Substitutions in a minibinder against an HTH cro/C1-type domain-containing protein

The target was an HTH cro/C1-type domain-containing protein.

Target sequence: MTFAHSETAEHVRTTLGAILRRRREAGELGLADVAGPAQISVGFLSEVERGLKEISIERLLRVATALQTTVGDLYWELARELGAGEPLNAVSWEADPRVQLRRMSQSLDRDALRTVARFSTFLAMSESAPRKRPIGFLR

Starting binder sequence: SMEELYRELLRRFVEHGYMSDSDIEEFMKDFRRMSRNNRIVIIQLAIRLLLEQGIITIEEFVEFMKELAELAQ

Predicted starting complex, target first:
Amino acid sequence: MTFAHSETAEHVRTTLGAILRRRREAGELGLADVAGPAQISVGFLSEVERGLKEISIERLLRVATALQTTVGDLYWELARELGAGEPLNAVSWEADPRVQLRRMSQSLDRDALRTVARFSTFLAMSESAPRKRPIGFLR
Amino acid sequence: SMEELYRELLRRFVEHGYMSDSDIEEFMKDFRRMSRNNRIVIIQLAIRLLLEQGIITIEEFVEFMKELAELAQ
């Protein structure tokens, strides 16, 4: 990728900020109602919402919790708004992974299923290490 | 190409200790045998896993997803 990567980064920040603001306003929350529980300043949150500041994954986790959502839902919304489209086999990211796996196995060929199994094995083998952030993805 | 994108994602897993270099070629062999739609699904899974494990940033996630969208049209 080229020059567009720099513009993409700014666009990503602006879009994420807009998503955060929209969710905060939909919950009828003021900046302080989110910033306080998230342990960040009102000014920082305001700048994040305007795309003027980056936000760490750790801080985003706390913001997502204050917004009664997950980082995973925020990332998915971000990708959709930036034109990444819907996932193929657009079964929403189910709360019940057994349902999701059953549906995916009906559409995945043998080689794809083996790949999913291999990924699951690697992730399970890394369990002895601290779980990676963010925990909101598990919701 | 989708192969180049997928190989880059696998390299990120190797760099962070989730798999070895020799695992990459096994993954690529399976990937080349997948249908086009299944290749797209697997790339989406890999990108999401990298993000969930904290290996890639939010900006990288969006860049990968946009690259995939271009390749999938």
């Amino acid at each position: 990728m080229t020059f567009a990567h720099s513009e993409t980064a700014e666009h990503v920040r602006t879009t994420l900020g807009a998503i955060l603001r929209r969710r905060r306003e939909a919950g009828e929350l003021g900046l302080a109602d989110v910033a306080g529980p998230a342990q960040i300043s009102v000014g920082f949150l305001s700048e994040v919402e305007r795309g003027l500041k980056e936000i760490s994954i750790e801080r985003l986790l706390r913001v997502a919790t204050a917004l009664q959502t997950t980082v995973g839902d925020l990332y998915w919304e971000l990708a959709r708004e930036l034109g990444a489209g819907e996932p193929l086999n657009a079964v929403s990211w189910e709360a019940d992974p057994r349902v999701q796996l059953r549906r995916m196995s009906q559409s995945l060929d043998r080689d794809a299923l083996r790949t999913v199994a291999r990924f699951s094995t690697f992730l399970a083998m890394s369990e002895s290490a601290p779980r990676k952030r963010p925990i909101g993805f598990l919701r | 190409s989708m192969e180049e994108l997928y190989r880059e994602l696998l390299r990120r897993f190797v760099e962070h200790g989730y798999m070895s270099d020799s695992d990459i070629e096994e993954f690529m062999k399976d990937f080349r045998r997948m249908s086009r739609n299944n290749r797209i699904v697997i790339i989406q899974l890999a990108i999401r896993l990298l993000l969930e494990q904290g290996i890639i940033t939010i900006e990288e996630f969006v860049e990968f997803m946009k690259e995939l969208a271009e390749l999938a049209q």

All structures were modelled, and every effect on binding is a prediction drawn from them rather than a measurement.

The first design modified the binder through Phe27Leu, Asn38Ser and Arg48Val, and its predicted affinity held steady. On helix 2, the smaller Leu27 kept target Arg118 and Phe122 but lost Thr115 and Phe119. On helix 3, Ser38 traded packing against target Leu108 and Ala112 for an added hydrogen bond to Asp109, while Val48 reached target Phe137 as well as Trp93. Gains and losses may have cancelled, and the starting binder remained the current lead.

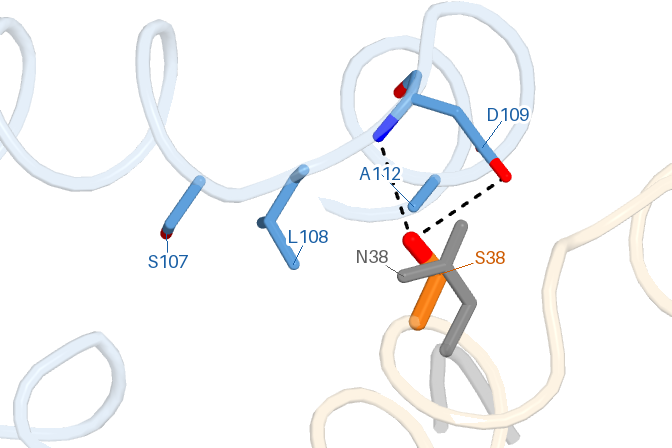
Asn38Ser, with the old side chain in gray, the new in orange, and target Ser107, Leu108, Asp109 and Ala112 in blue. In every panel, a dashed line is a polar contact in that particular model; only those that persist from model to model count as bonds in the text.

When Leu10Lys, Asn37Pro and Gln44Arg were made, predicted binding went down sharply. Leu10 had rested on target Phe119 and Gln44 on target Pro87, but the new binder could not be placed reliably. A charge beside an aromatic ring or a proline in helix 3 could each have been costly.

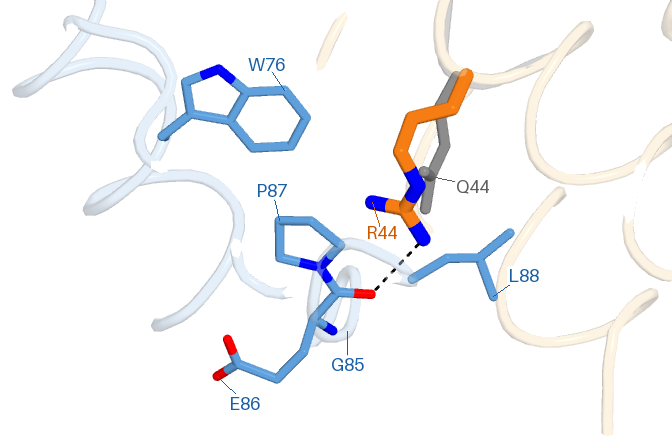
Gln44Arg with target Trp76, Gly85, Glu86, Pro87 and Leu88.

After Phe27Leu, Asn38Ser and Glu59Val, modelled binding improved. Ser38 again hydrogen-bonded to target Asp109, and Leu27 retained only target Arg118, which exchanged a salt bridge with binder Asp30 for one with Asp23. On helix 4, Glu59 had grazed target Ala9 and Val12, whereas valine packed against both. Since the other two substitutions had brought no gain alongside Arg48Val, this nonpolar match was a plausible contributor. All three were carried forward.

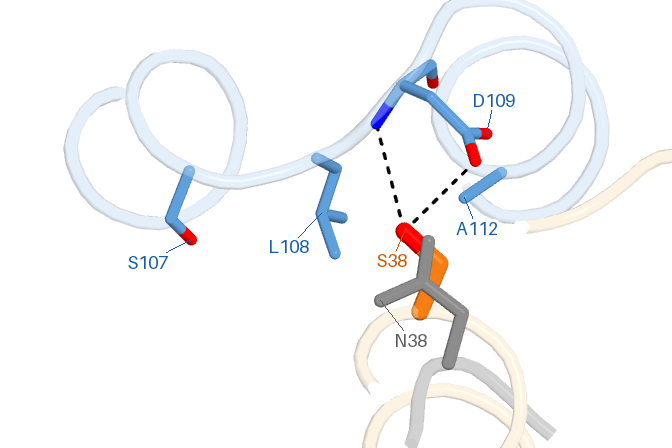
Asn38Ser beside target Ser107, Leu108, Asp109 and Ala112.

Met19Gln, Asp23Tyr and Glu63Asp were tried on the current lead; binding dropped, according to the model. The loop residue Met19 had lain against target Phe119 and Phe122, but polar glutamine only brushed Phe122. Tyr23 contacted target Arg118 without the charge needed for a salt bridge, and Asp63 lost faint contacts with target His5 and Thr8. The lost packing and charge pairing seemed the likelier costs.

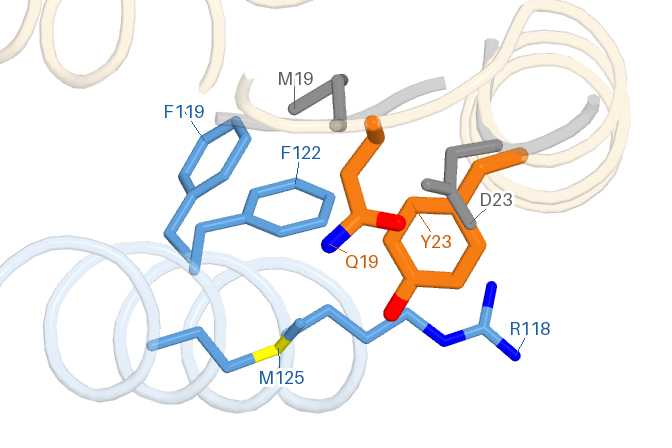
Asp23Tyr and Met19Gln with target Arg118, Phe119, Phe122 and Met125.

Taken together, Tyr18Pro, Gln44Asn and Arg48Gln amounted to a predicted loss for binding. In the binder's loop, Pro18 kept target Ser126 but exchanged Leu123 for Met125. The shorter Asn44 and Gln48 scarcely reached target Leu88 and Trp93, where their predecessors had packed, suggesting a looser fit along helix 3.

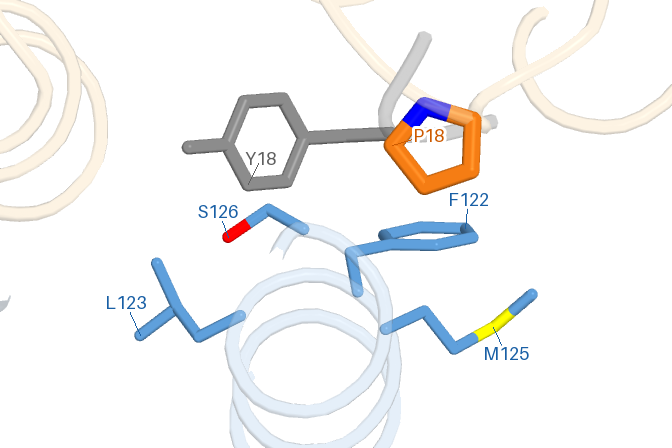
Tyr18Pro with target Phe122, Leu123, Met125 and Ser126.

Once Ser38Asn, Gln53Asn and Ile58Leu were introduced, the computed interaction persisted much as before. Asn38 recovered packing on target Leu108 and Ala112 at the price of a hydrogen bond to Asp109, and Asn53 drew back from target Leu123. On helix 4, Leu58 settled against target Val12 and Tyr75, which isoleucine had only skimmed. The current lead was retained.

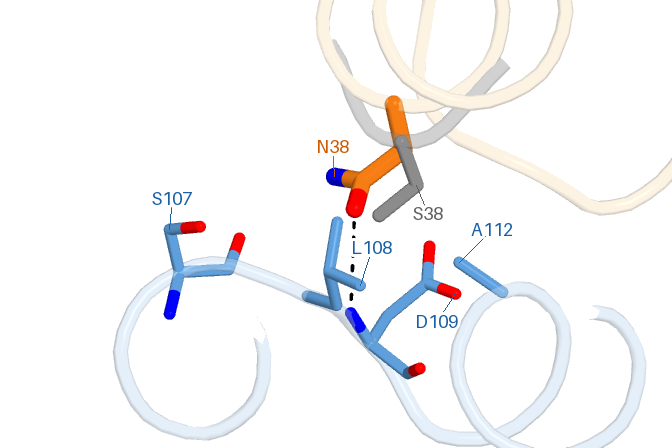
Ser38Asn with target Ser107, Leu108, Asp109 and Ala112.

The binder was next modified through Arg48Val, Leu51Ile and Ile58Leu, and its predicted affinity rose. Position 48 moved from target Trp93 to Trp76 and Phe137. Nearby on helix 3, Ile51 kept target Tyr75 and added Phe137, while Leu58 packed against target Val12, Tyr75 and Leu78. These aliphatic side chains appeared to fit the aromatic patch well as a group, although Val48 and Leu58 had each occurred in a design without net gain. This design became the current lead.

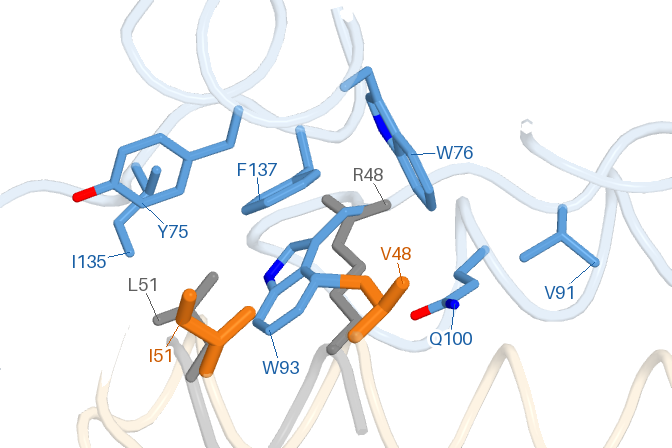
Arg48Val and Leu51Ile among target residues including Tyr75, Trp76, Trp93 and Phe137.

With Asp21Glu, Val41Ile and Ala69Ser in place, predicted binding stayed about level. Position 21 had no stable partner before or after. Ile41 on helix 3 added target Leu88 to its contact with Leu108, and Ser69 on helix 4 turned a glancing contact with target Ala84 into a hydrogen bond to its backbone. The loss of binder Gln44's bond to the target Glu86 backbone may have offset these additions, and none of the substitutions was kept.

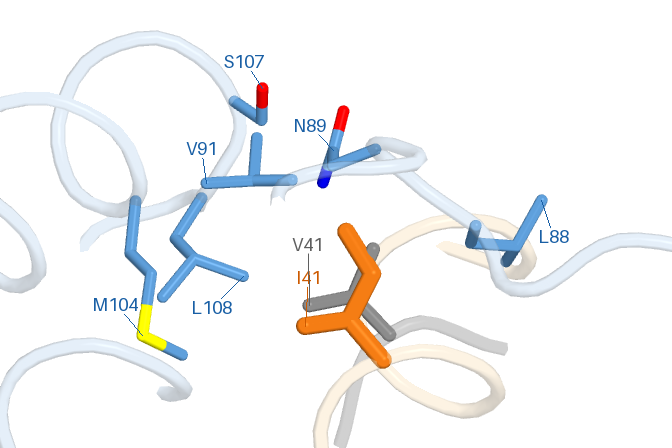
Val41Ile with target residues including Leu88, Val91 and Leu108.

Modelled binding after Tyr6Lys, Met34Gln and Glu60Asp deteriorated greatly. The loop residue Met34 had packed against target Asp111, Ala112 and Thr115, and glutamine added hydrogen bonds there. Lys6 on helix 1 lost a light touch on target Phe119, while position 60 remained uninvolved. The contacts did not explain so large a fall, though a buried polar group must shed water, a cost that new hydrogen bonds do not always repay.

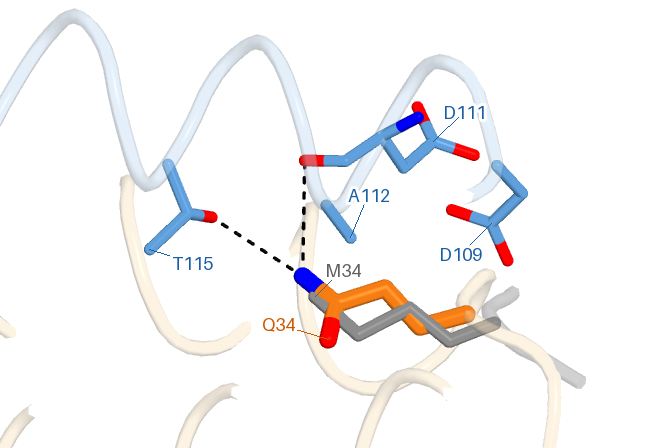
Met34Gln with target Asp109, Asp111, Ala112 and Thr115.

Arg12Glu, Glu52Leu and Lys66His were tried together; in the model, binding fell. Glu52 on helix 3 had contacted target Pro134 and hydrogen-bonded to the backbone of Ile135. Leucine, unable to make that side-chain bond, lay against target Tyr75 instead. His66 loosened helix 4's contact with target Ala84, and binder Val48 lost target Phe137. A new salt bridge from Glu12 to target Arg139 apparently did not compensate.

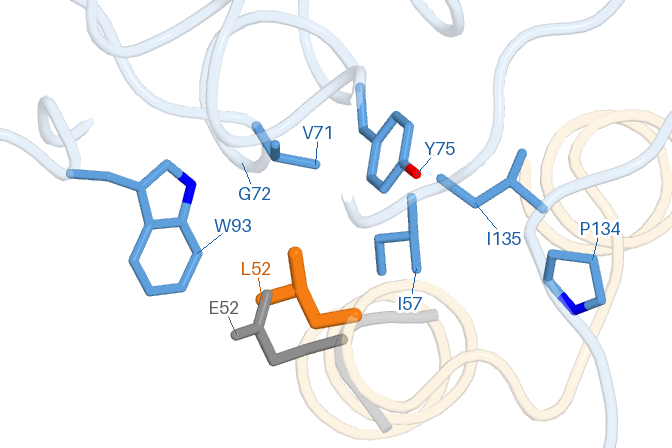
Glu52Leu with target residues including Tyr75, Pro134 and Ile135.

Judged as a set, Leu27Asn, Val48Tyr and Leu49Glu were a large predicted loss for binding. No dependable bound arrangement emerged, so only the old contacts offered clues. Leu27 had met target Arg118, Val48 target Trp76 and Phe137, and Leu49 target Phe119 and Leu123. Tyrosine may have crowded its site, and glutamate would have brought a charge to a hydrophobic surface.

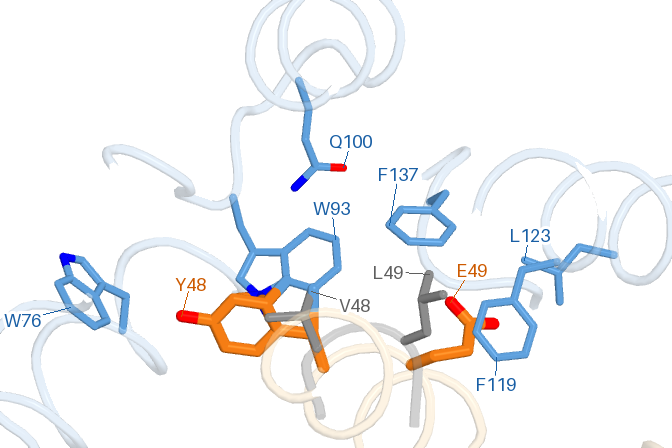
Val48Tyr and Leu49Glu with target residues including Trp76, Phe119, Leu123 and Phe137.

Once Asp21Glu, Asp30Ser and Ile51Leu were introduced, the computed interaction weakened. On helix 2, Ser30 removed a like-charge approach to target Asp111 but also the salt bridge to Arg114. Leu51 kept target Tyr75, yet both it and binder Val48 lost target Phe137. Either loss could have mattered, while Glu21 again had no lasting contact.

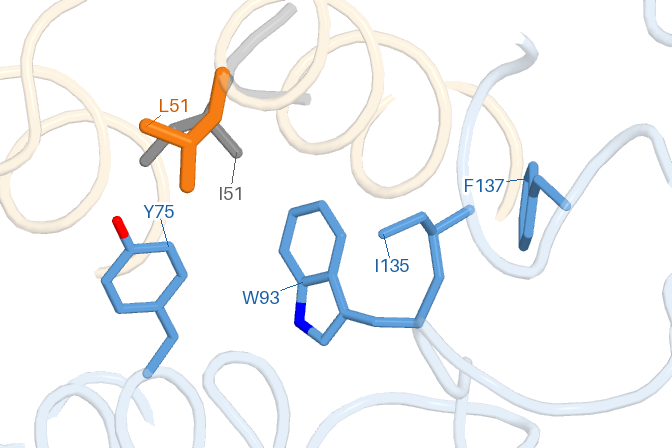
Ile51Leu with target Tyr75, Trp93, Ile135 and Phe137.

Another design altered the current lead through Arg33Tyr, Val48Phe and Leu58Phe, and its expected affinity fell steeply. Tyr33 on helix 2 kept little of arginine's contact with target Asp111. Phe48 exchanged target Phe137 for Trp93, and Phe58 left target Val12 and Leu78 for Leu16 and Leu60. As with Tyr48, the rings may have been too bulky for sites that suited aliphatic residues.

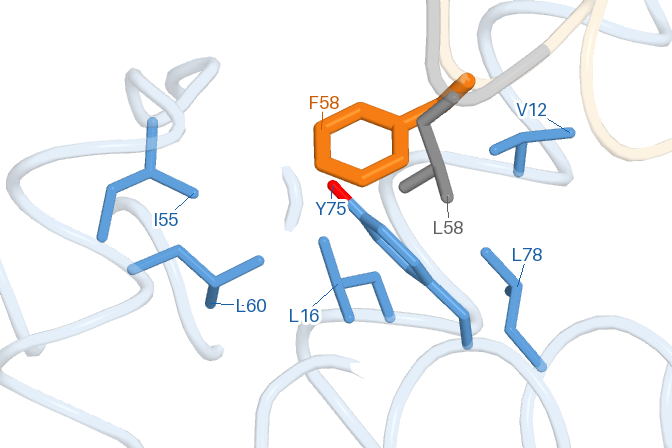
Leu58Phe with target residues including Val12, Leu16, Leu60, Tyr75 and Leu78.

When Val14Ala, Asp21Glu and Leu68Trp were made, predicted binding went up. None of these positions had held a steady contact, and afterward only Trp68 did, reaching from helix 4 to target Leu88. Binder Val41 also gained that leucine, and binder Gln44 and Val48 gained target Val91. The large indole plausibly tightened packing around this stretch of the target, although it was not tested alone. All three substitutions entered the current lead.

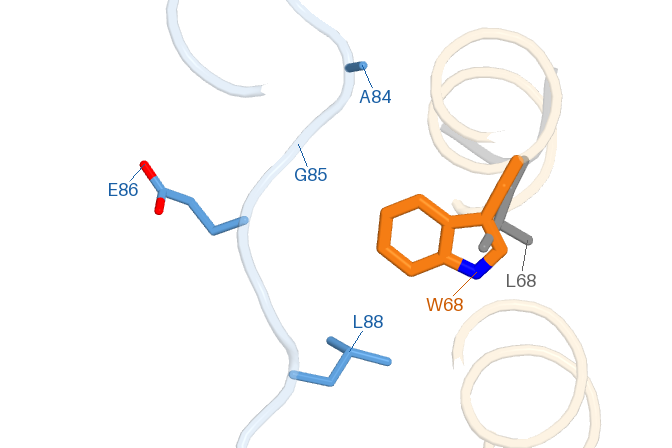
Leu68Trp with target Ala84, Gly85, Glu86 and Leu88.

After Arg12Ala, Val41Arg and Phe64Val, modelled binding deteriorated severely. Arg41 kept target Leu108 and hydrogen-bonded to Ser107, but gave up valine's packing on Leu88 and Ala90. Binder Gln44 also lost target Trp76, Glu86 and Pro87, suggesting that the long, charged side chain disturbed its neighbours. Previously uninvolved positions 12 and 64 now touched target Met1 and Phe3, to no evident benefit.

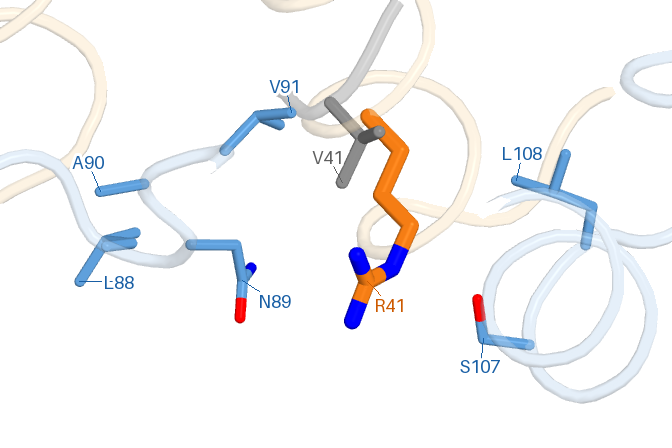
Val41Arg with target residues including Leu88, Ala90, Ser107 and Leu108.

Arg33Leu, Met34His and Gln44Leu were tried; binding dropped heavily in the model, which left the binder's position uncertain. Arg33 had formed a salt bridge with target Asp111, and Met34 had covered target Ala112 and Thr115. Gln44 had hydrogen-bonded to the target backbone at Glu86 and Leu88. Leucine side chains could replace neither polar interaction, which may explain part of the loss.

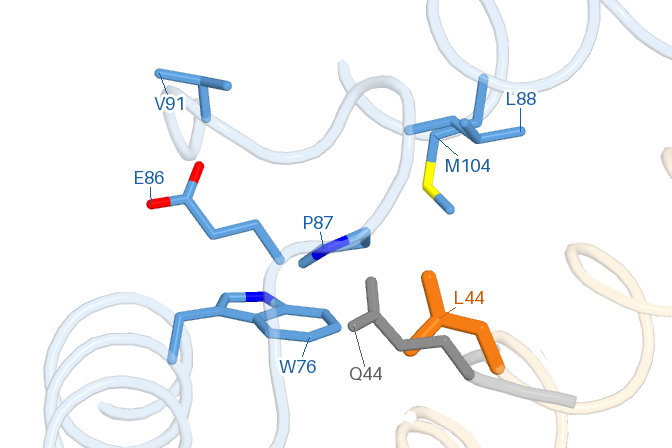
Gln44Leu with target residues including Trp76, Glu86, Pro87, Leu88 and Val91.

The best design therefore carried Val14Ala, Asp21Glu, Phe27Leu, Asn38Ser, Arg48Val, Leu51Ile, Ile58Leu, Glu59Val and Leu68Trp. Its interface was modelled with confidence, and it was predicted to bind far better than the start.

Final binder sequence: SMEELYRELLRRFAEHGYMSESDIEELMKDFRRMSRNSRIVIIQLAIVLLIEQGIITLVEFVEFMKEWAELAQ

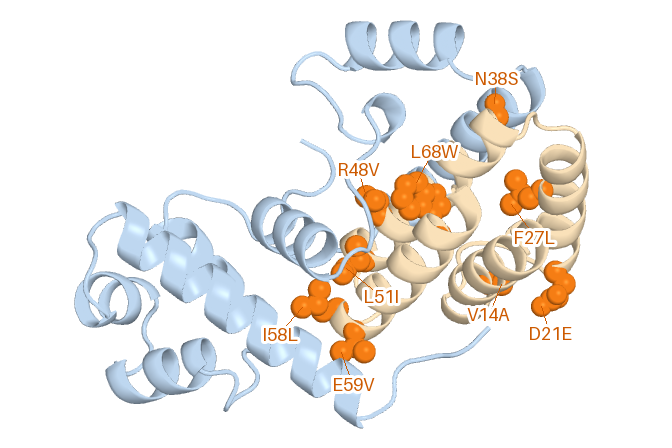
The final complex, with the target in pale blue, the binder in pale orange and the substituted side chains as orange spheres.

Because substitutions came in groups, the preferences of single positions remain inferences. The predictions favored aliphatic binder residues Val48, Ile51 and Leu58 against the patch formed by target Tyr75, Trp76, Leu78 and Phe137, with Val59 against target Ala9 and Val12. Around target Leu88, they favored the binder's compact Val41, hydrogen-bonding Gln44 and large Trp68. Nonpolar binder Leu10, Met19, Leu27, Met34 and Leu49 covered the target helix from Ala112 to Leu123. Along its polar edge, binder Asp23 and Glu26 paired with target Arg118, Asp30 with target Arg114, Arg33 with target Asp111, and Ser38 with target Asp109. The predictions disfavored designs that put aromatic rings at binder positions 48 or 58, charges at 10, 41 or 49, or polar residues at 19 or 34, as well as those that replaced Gln44 or the salt-bridging residues at 23, 30 and 33.